Substitutions in a nanobody against an ABM domain-containing protein

The surface covered by this nanobody lay on an ABM domain-containing protein from the Parcubacteria group. It comprised a helical stretch rich in glutamate and arginine and, beside it, a largely aromatic pocket between helices and strands. All structures, and all effects on binding, were computed rather than measured.

Target sequence: MIHKLAQFTVREGKLDSAESAIRAFVSAVKASEPDTVIYAAFKKPDGYSFVHIMSFRDEEAERRHRLSEHAKLFTSALYPLCVEPPSFVDLALIGSNTDSIV

Starting nanobody: QVQLAETGGGLVQPGGARTLSCAASESISNIKFLGWYRQAPGKPRELVAEISRRGNKKYGDSLKGRFTISRDNAANTVNLQMNNLAPEDTALYYCNAEKYEGWIADSYWGQGTQVTVSS

Residues are numbered sequentially along each chain, not by an antibody scheme. At the outset, the binder's CDR3 placed Trp103 in the pocket, while its Phe33, Glu50 and Glu98 gathered around target Arg63. Each variant was made from, and compared with, the best design so far, called the incumbent.

1. The variant carrying Phe33Ser, Glu50Lys, Glu98Asp and Ala105Val was expected to bind far less tightly than the starting design. Three of the replaced residues had engaged target Arg63, Phe33 by packing and both glutamates by salt bridges. No reliable pose emerged, but removing the ring, reversing one charge and shortening the other acid plausibly dismantled the arginine's site.

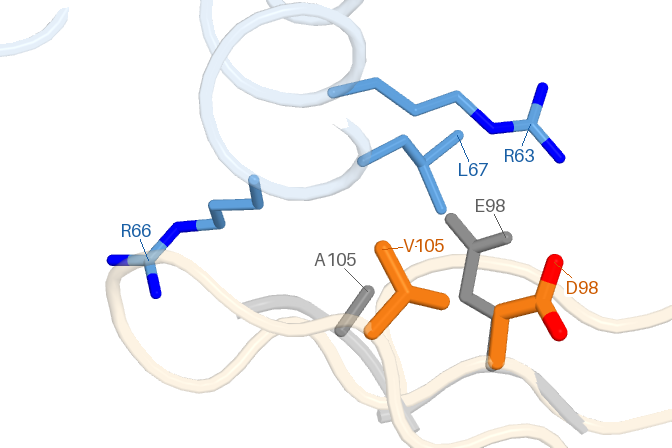
Ala105Val and Glu98Asp overlaid on the earlier pose, with old side chains gray, new ones orange, and target Arg63, Arg66 and Leu67 blue. In every panel, a dashed line is a polar contact in that particular model; the description keeps to bonds found in a majority of the models.

2. For Glu98Gly, Tyr100Trp, Glu101Val and Gly102Ala, all in CDR3, the prediction was much worse binding. Glycine could not replace the salt bridge to target Arg63, and the other three positions had all bordered target Arg66, Glu101 only marginally. The binder could not be placed with confidence, and no single cause could be assigned.

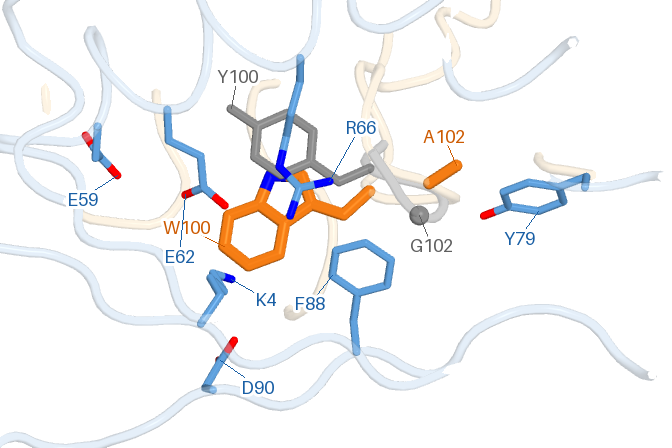
Gly102Ala and Tyr100Trp overlaid on the earlier pose, near target Glu62, Arg66 and Tyr79.

3. Following Ile104Tyr in CDR3, the binder was predicted to bind far less tightly. Tyrosine kept the isoleucine's packing against target Ala71 and Lys72 and also reached Thr75. In CDR2, however, Arg54 lost its contact with target Ile2 and its backbone hydrogen bond to target Glu59, suggesting that accommodating the ring shifted the binder.

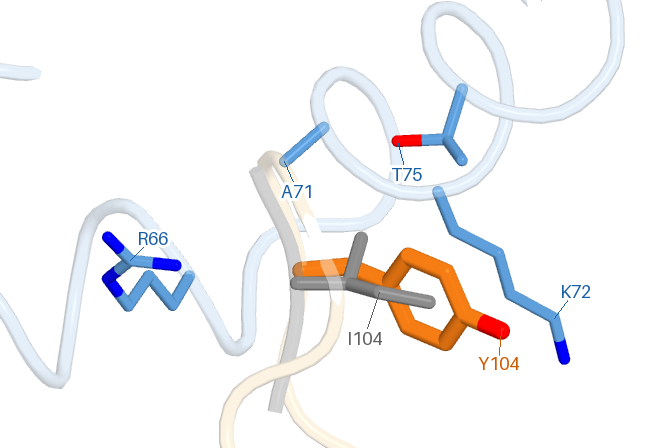
Ile104Tyr beside target Ala71, Lys72 and Thr75.

4. The computed effect of Ile104Leu on binding was favorable. Leucine also added target Thr75 to the Ala71 and Lys72 contacts, but left those of binder Arg54 intact. Binder Phe33 gained packing against target Glu59, and Trp103 gained contact with target Thr75 and a backbone hydrogen bond to Arg66. An aliphatic group apparently fitted this helix more easily than a ring. The variant became the incumbent.

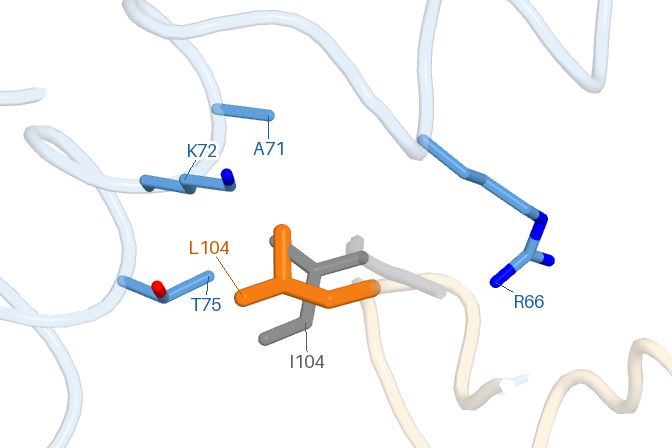
Ile104Leu beside target Arg66, Ala71, Lys72 and Thr75.

5. When the binder took on Arg54Tyr, Asn56Gly, Tyr100Val and Gly102Leu, the modelled result was a large loss of binding. In CDR2, Arg54 and Asn56 had hydrogen-bonded to target Glu59, while Tyr100 and Gly102 in CDR3 had held target Arg66. Disturbing both loops may have been too much, although there was no dependable pose to inspect.

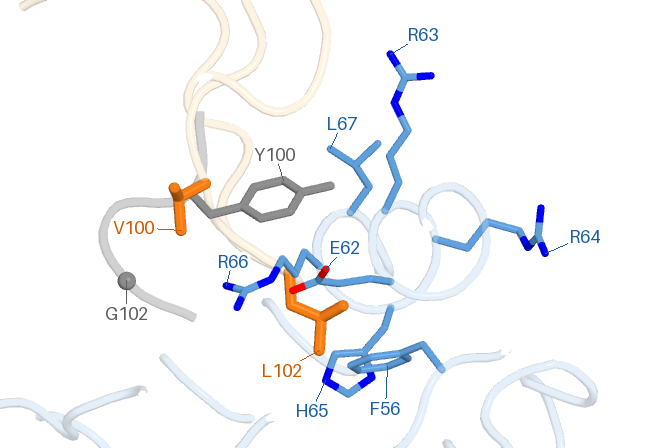
Gly102Leu and Tyr100Val overlaid on the earlier pose, near target Glu62, His65 and Arg66.

6. For predicted binding, Glu98Tyr, Trp103Tyr and Ala105Pro together were very harmful. Trp103 had filled the target pocket, touching Phe8, Phe25, Phe74 and Phe88 among others. The new arrangement was uncertain, but tyrosine would fill less of that space, position 98 lost the charge that paired with target Arg63, and proline may have constrained the loop.

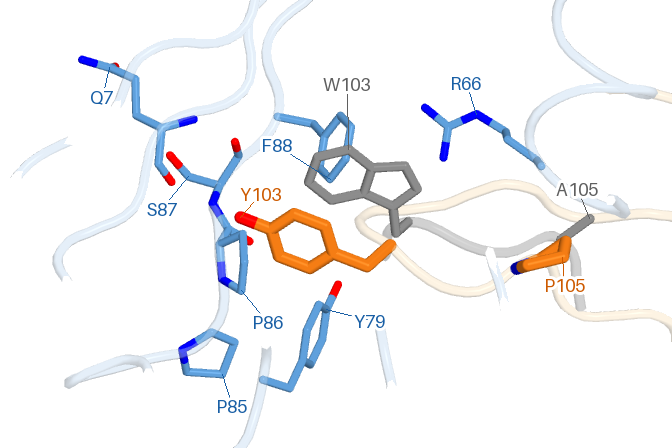
Trp103Tyr and Ala105Pro overlaid on the earlier pose, near target Arg66, Tyr79, Pro86 and Phe88.

7. The Phe33Tyr variant was expected to bind less tightly than the incumbent. This CDR1 phenylalanine had rested against target Glu59, Glu60 and Arg63, whereas tyrosine retained only Arg63. Binder Ser52 also lost its hydrogen bond to Glu59, although Arg54 gained a salt bridge there. The added hydroxyl found no target partner in this model, which may explain the cost.

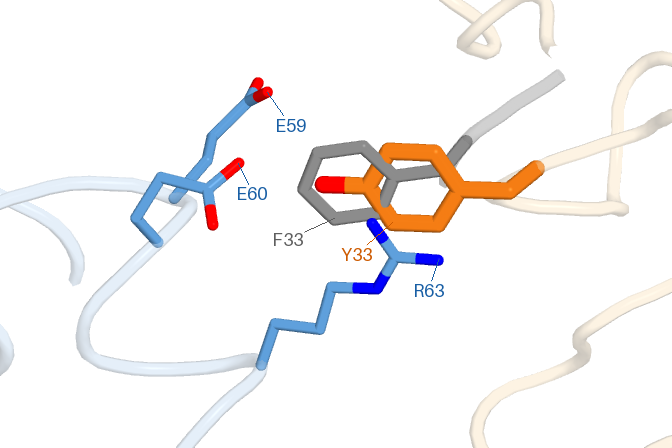
Phe33Tyr beside target Glu59, Glu60 and Arg63.

8. For Phe33Leu, Arg54Lys, Asn56Gln and Gly102Arg, the computed verdict was much worse binding. The first three substitutions were fairly conservative, but all altered neighbors of target Glu59. The fourth put a long cation where glycine's backbone had bonded to target Arg66. Crowding or repulsion was plausible, though no trustworthy pose supported either.

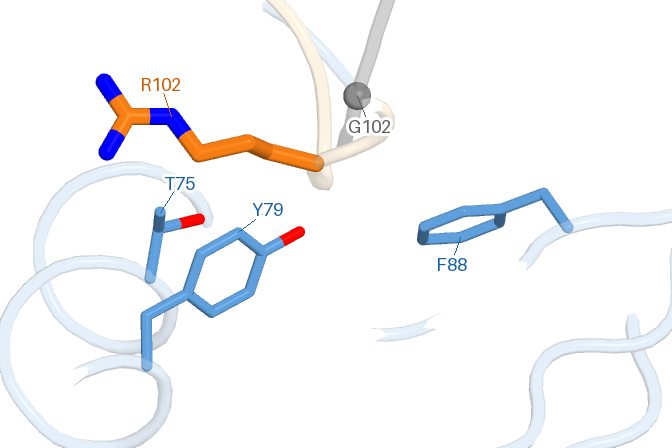
Gly102Arg with target Thr75, Tyr79 and Phe88.

9. Following Phe33Trp, Ser52Arg, Tyr100Ala and Trp103Tyr, predicted binding was far weaker. Ser52 had offered a small hydrogen-bonding group to target Glu59, Tyr100 had covered target Glu62 and Arg66, and Trp103 had occupied the pocket. The set added bulk at the charged helix and removed it from CDR3, and the resulting complex could not be modelled reliably.

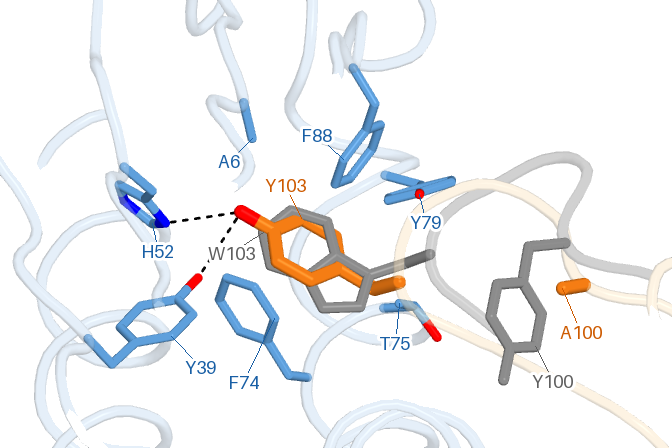
Trp103Tyr and Tyr100Ala with target Tyr39, His52, Phe74 and Phe88.

10. The modelled effect of Arg54Leu, Tyr100Ser, Gly102Ala and Ala105Met was roughly neutral. Leu54 gave up target Ile2 and Ser100 gave up target Glu62, but the backbone hydrogen bonds at binder positions 54 and 102 survived. Ala102 now touched target Tyr79, and Met105 extended the contact with target Leu67 to Arg63 and Arg66. Gains may have offset losses, and the incumbent stayed.

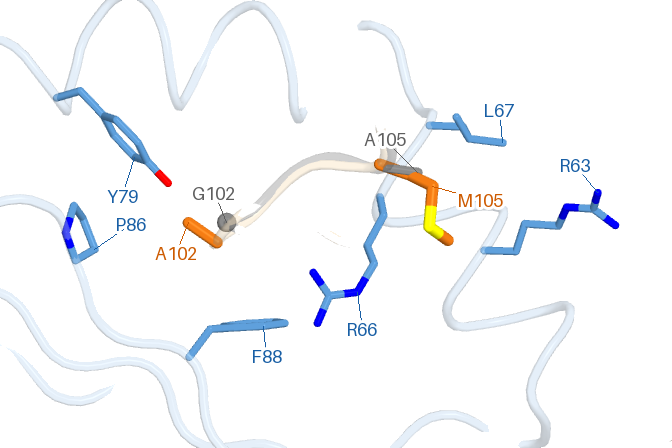
Gly102Ala and Ala105Met beside target Arg63, Arg66, Leu67 and Tyr79.

11. When the binder took on Lys58Tyr, Leu104Phe and Ala105Gln, the result was a steep loss of predicted binding. In the incumbent, Lys58 had formed a salt bridge with target Glu60, and Ala105 had touched target Leu67. A ring at position 104 recalled variant 3, but with three substitutions and no credible pose, it could not be blamed alone.

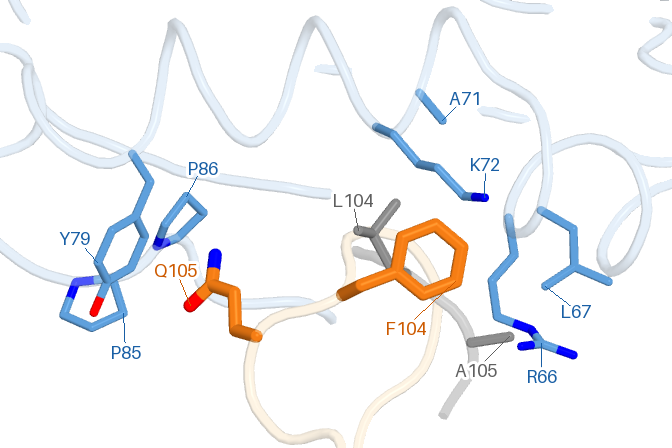
Leu104Phe and Ala105Gln with target Arg66, Leu67, Ala71 and Lys72.

12. For computed binding, Lys32Asn, Phe33Tyr and Leu104Ile together were beneficial. Asn32 in CDR1 made no stable contact but removed a positive charge near target Lys4. Tyr33 lay against target Arg63 and this time hydrogen-bonded to Glu60, while Ile104 kept all three of leucine's partners. Tyrosine and isoleucine had each been the poorer choice when compared singly, so relief of repulsion or an interplay among the three may have been responsible. This variant became the incumbent.

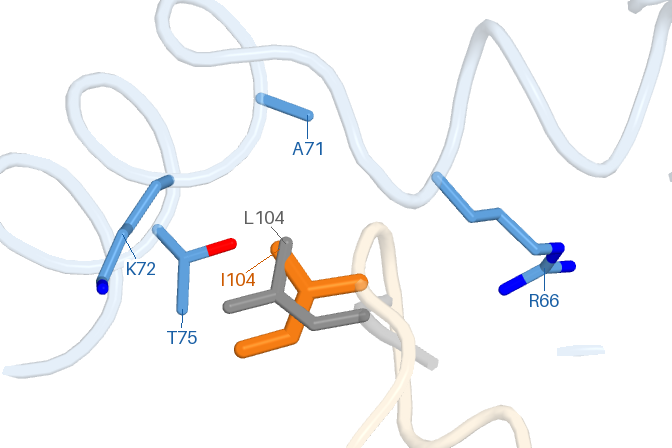
Leu104Ile beside target Ala71, Lys72 and Thr75.

13. The Arg54Gly variant was expected to bind about as well as the incumbent. Packing against target Ile2 and Glu59 disappeared, but the backbone hydrogen bond to Glu59 remained, as it had with leucine. The long side chain therefore seemed to contribute little overall. The incumbent was unchanged.

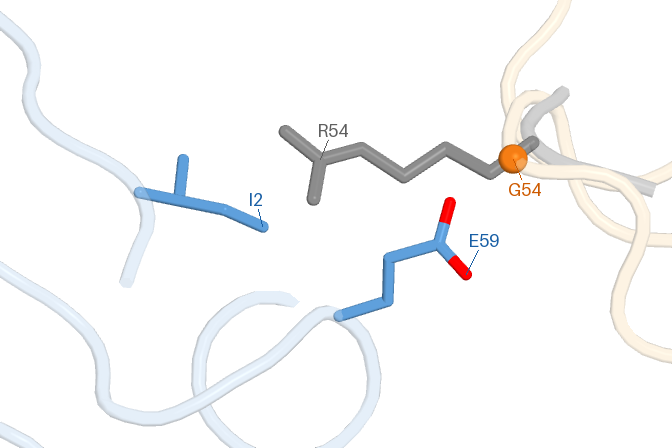
Arg54Gly beside target Ile2 and Glu59.

14. For Ser29Thr, the prediction was much the same binding. Neither residue at this CDR1 position made lasting contact with the target, so the extra methyl group presumably had nothing to engage. The incumbent again stayed.

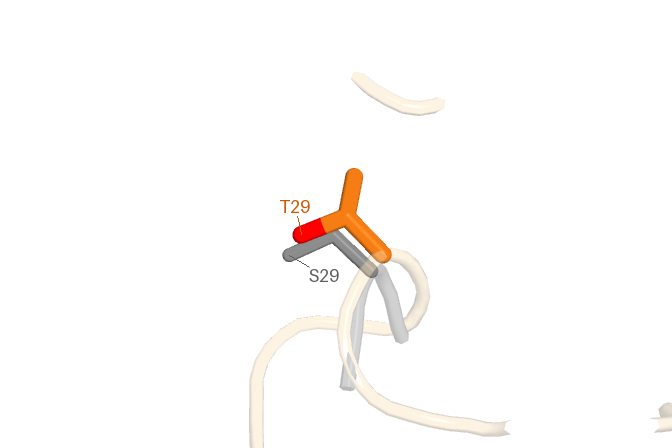
Ser29Thr, with no target residue near enough to be drawn.

15. Following Ser29Thr, Arg54Gly, Lys57Thr and Asp106Val, the binder was predicted to bind more tightly. Gly54 kept the backbone bond to target Glu59, and the other three positions made no persistent contact before or after. Binder Ala105 gained packing against target Arg66 and Leu67, perhaps because the neighboring Val106 adjusted CDR3. The first two substitutions had been neutral alone, but the contacts did not establish the source of the gain. All four were carried forward.

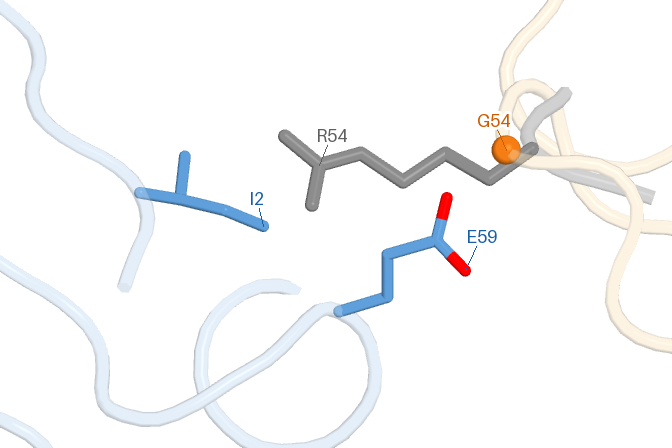
Arg54Gly with target Ile2 and Glu59.

16. The computed effect of Tyr33Gln, Gly54Ala and Tyr100Arg was strongly detrimental. Gln33 still touched target Arg63 but lost the hydrogen bond to Glu60. Arg100 formed a salt bridge with target Glu62, at the price of approaching the target's positive Lys4 and Arg66. Binder positions 52, 54 and 56 all lost their hydrogen bonds to target Glu59, which one new ion pair apparently could not offset.

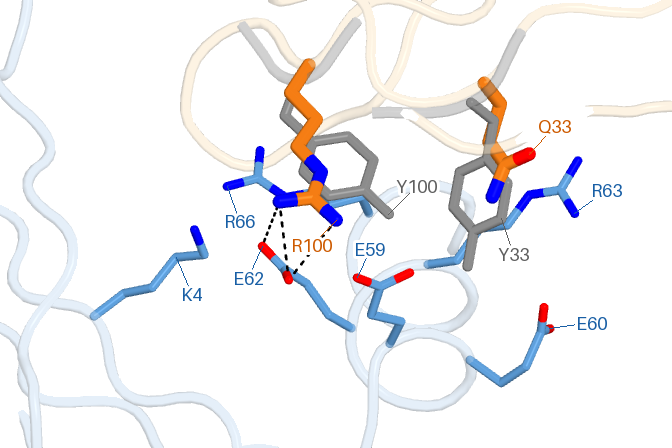
Tyr100Arg and Tyr33Gln among target Lys4, Glu59, Glu60, Glu62, Arg63 and Arg66.

17. When the binder took on Tyr33Phe, Gly54Ile, Tyr100Arg and Gly102Arg, the expected result was a severe loss of binding. Phenylalanine lacked the hydroxyl that had bonded to target Glu60, and two arginines replaced residues that had contacted target Arg66. Repulsion was a reasonable suspicion, although the binder's placement remained unresolved.

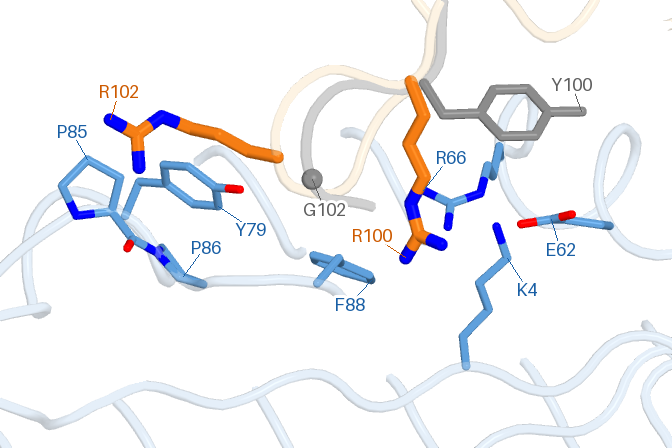
Tyr100Arg and Gly102Arg overlaid on the earlier pose, near target Lys4, Glu62, Arg66 and Tyr79.

18. For predicted binding, Tyr100Val was harmful. Tyrosine had spanned target Glu62 and Arg66, whereas the shorter valine reached only Arg66. A new hydrogen bond from binder Tyr33 to the backbone of target Glu59 did not compensate. A broad, uncharged ring seemed better suited to lying across this oppositely charged pair.

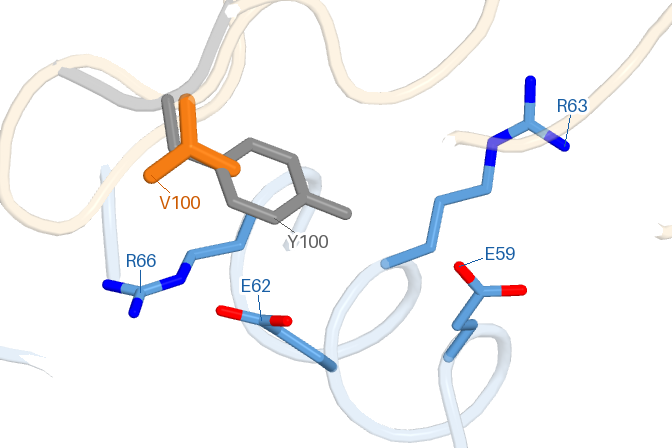
Tyr100Val beside target Glu59, Glu62, Arg63 and Arg66.

The best design was variant 15, which had a confidently modelled interface and was predicted to bind far better than the starting nanobody. It carried Ser29Thr, Lys32Asn, Phe33Tyr, Arg54Gly, Lys57Thr and Asp106Val, with position 104 returned to isoleucine.

Final nanobody: QVQLAETGGGLVQPGGARTLSCAASESITNINYLGWYRQAPGKPRELVAEISRGGNTKYGDSLKGRFTISRDNAANTVNLQMNNLAPEDTALYYCNAEKYEGWIAVSYWGQGTQVTVSS

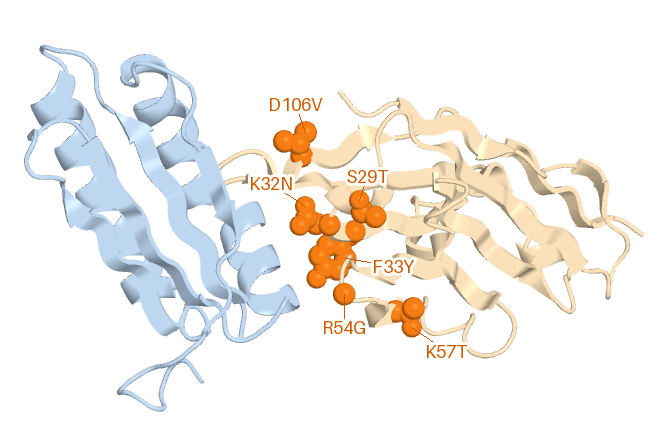
The final complex, with the target pale blue, the binder pale orange and side chains that differ from the start as orange spheres.

The predictions favored a binder with Trp103 in the target's aromatic pocket, hydrogen-bonded to target Tyr39, and with leucine or isoleucine beside it at 104. Along the charged helix, they favored binder Glu50 and Glu98 paired with target Arg63, and an aromatic ring at 33 against the same arginine, with tyrosine faring well where it bonded to target Glu60. Binder Tyr100 covered target Glu62 and Arg66, and the backbones of Gly102 and Ala105 bonded to Arg66. Target Glu59 was held by the binder's Ser52, Asn56 and the backbone at 54, where glycine sufficed.

The models argued against a ring at 104, shrinking Tyr100 on its own, losing the hydrogen bonds to target Glu59, and placing positive charge at 32, 100 or 102, near target Lys4 or Arg66. The warning about charge, like the case for keeping Trp103 and the two glutamates, rested on contacts and combined substitutions, since none of these was tested alone.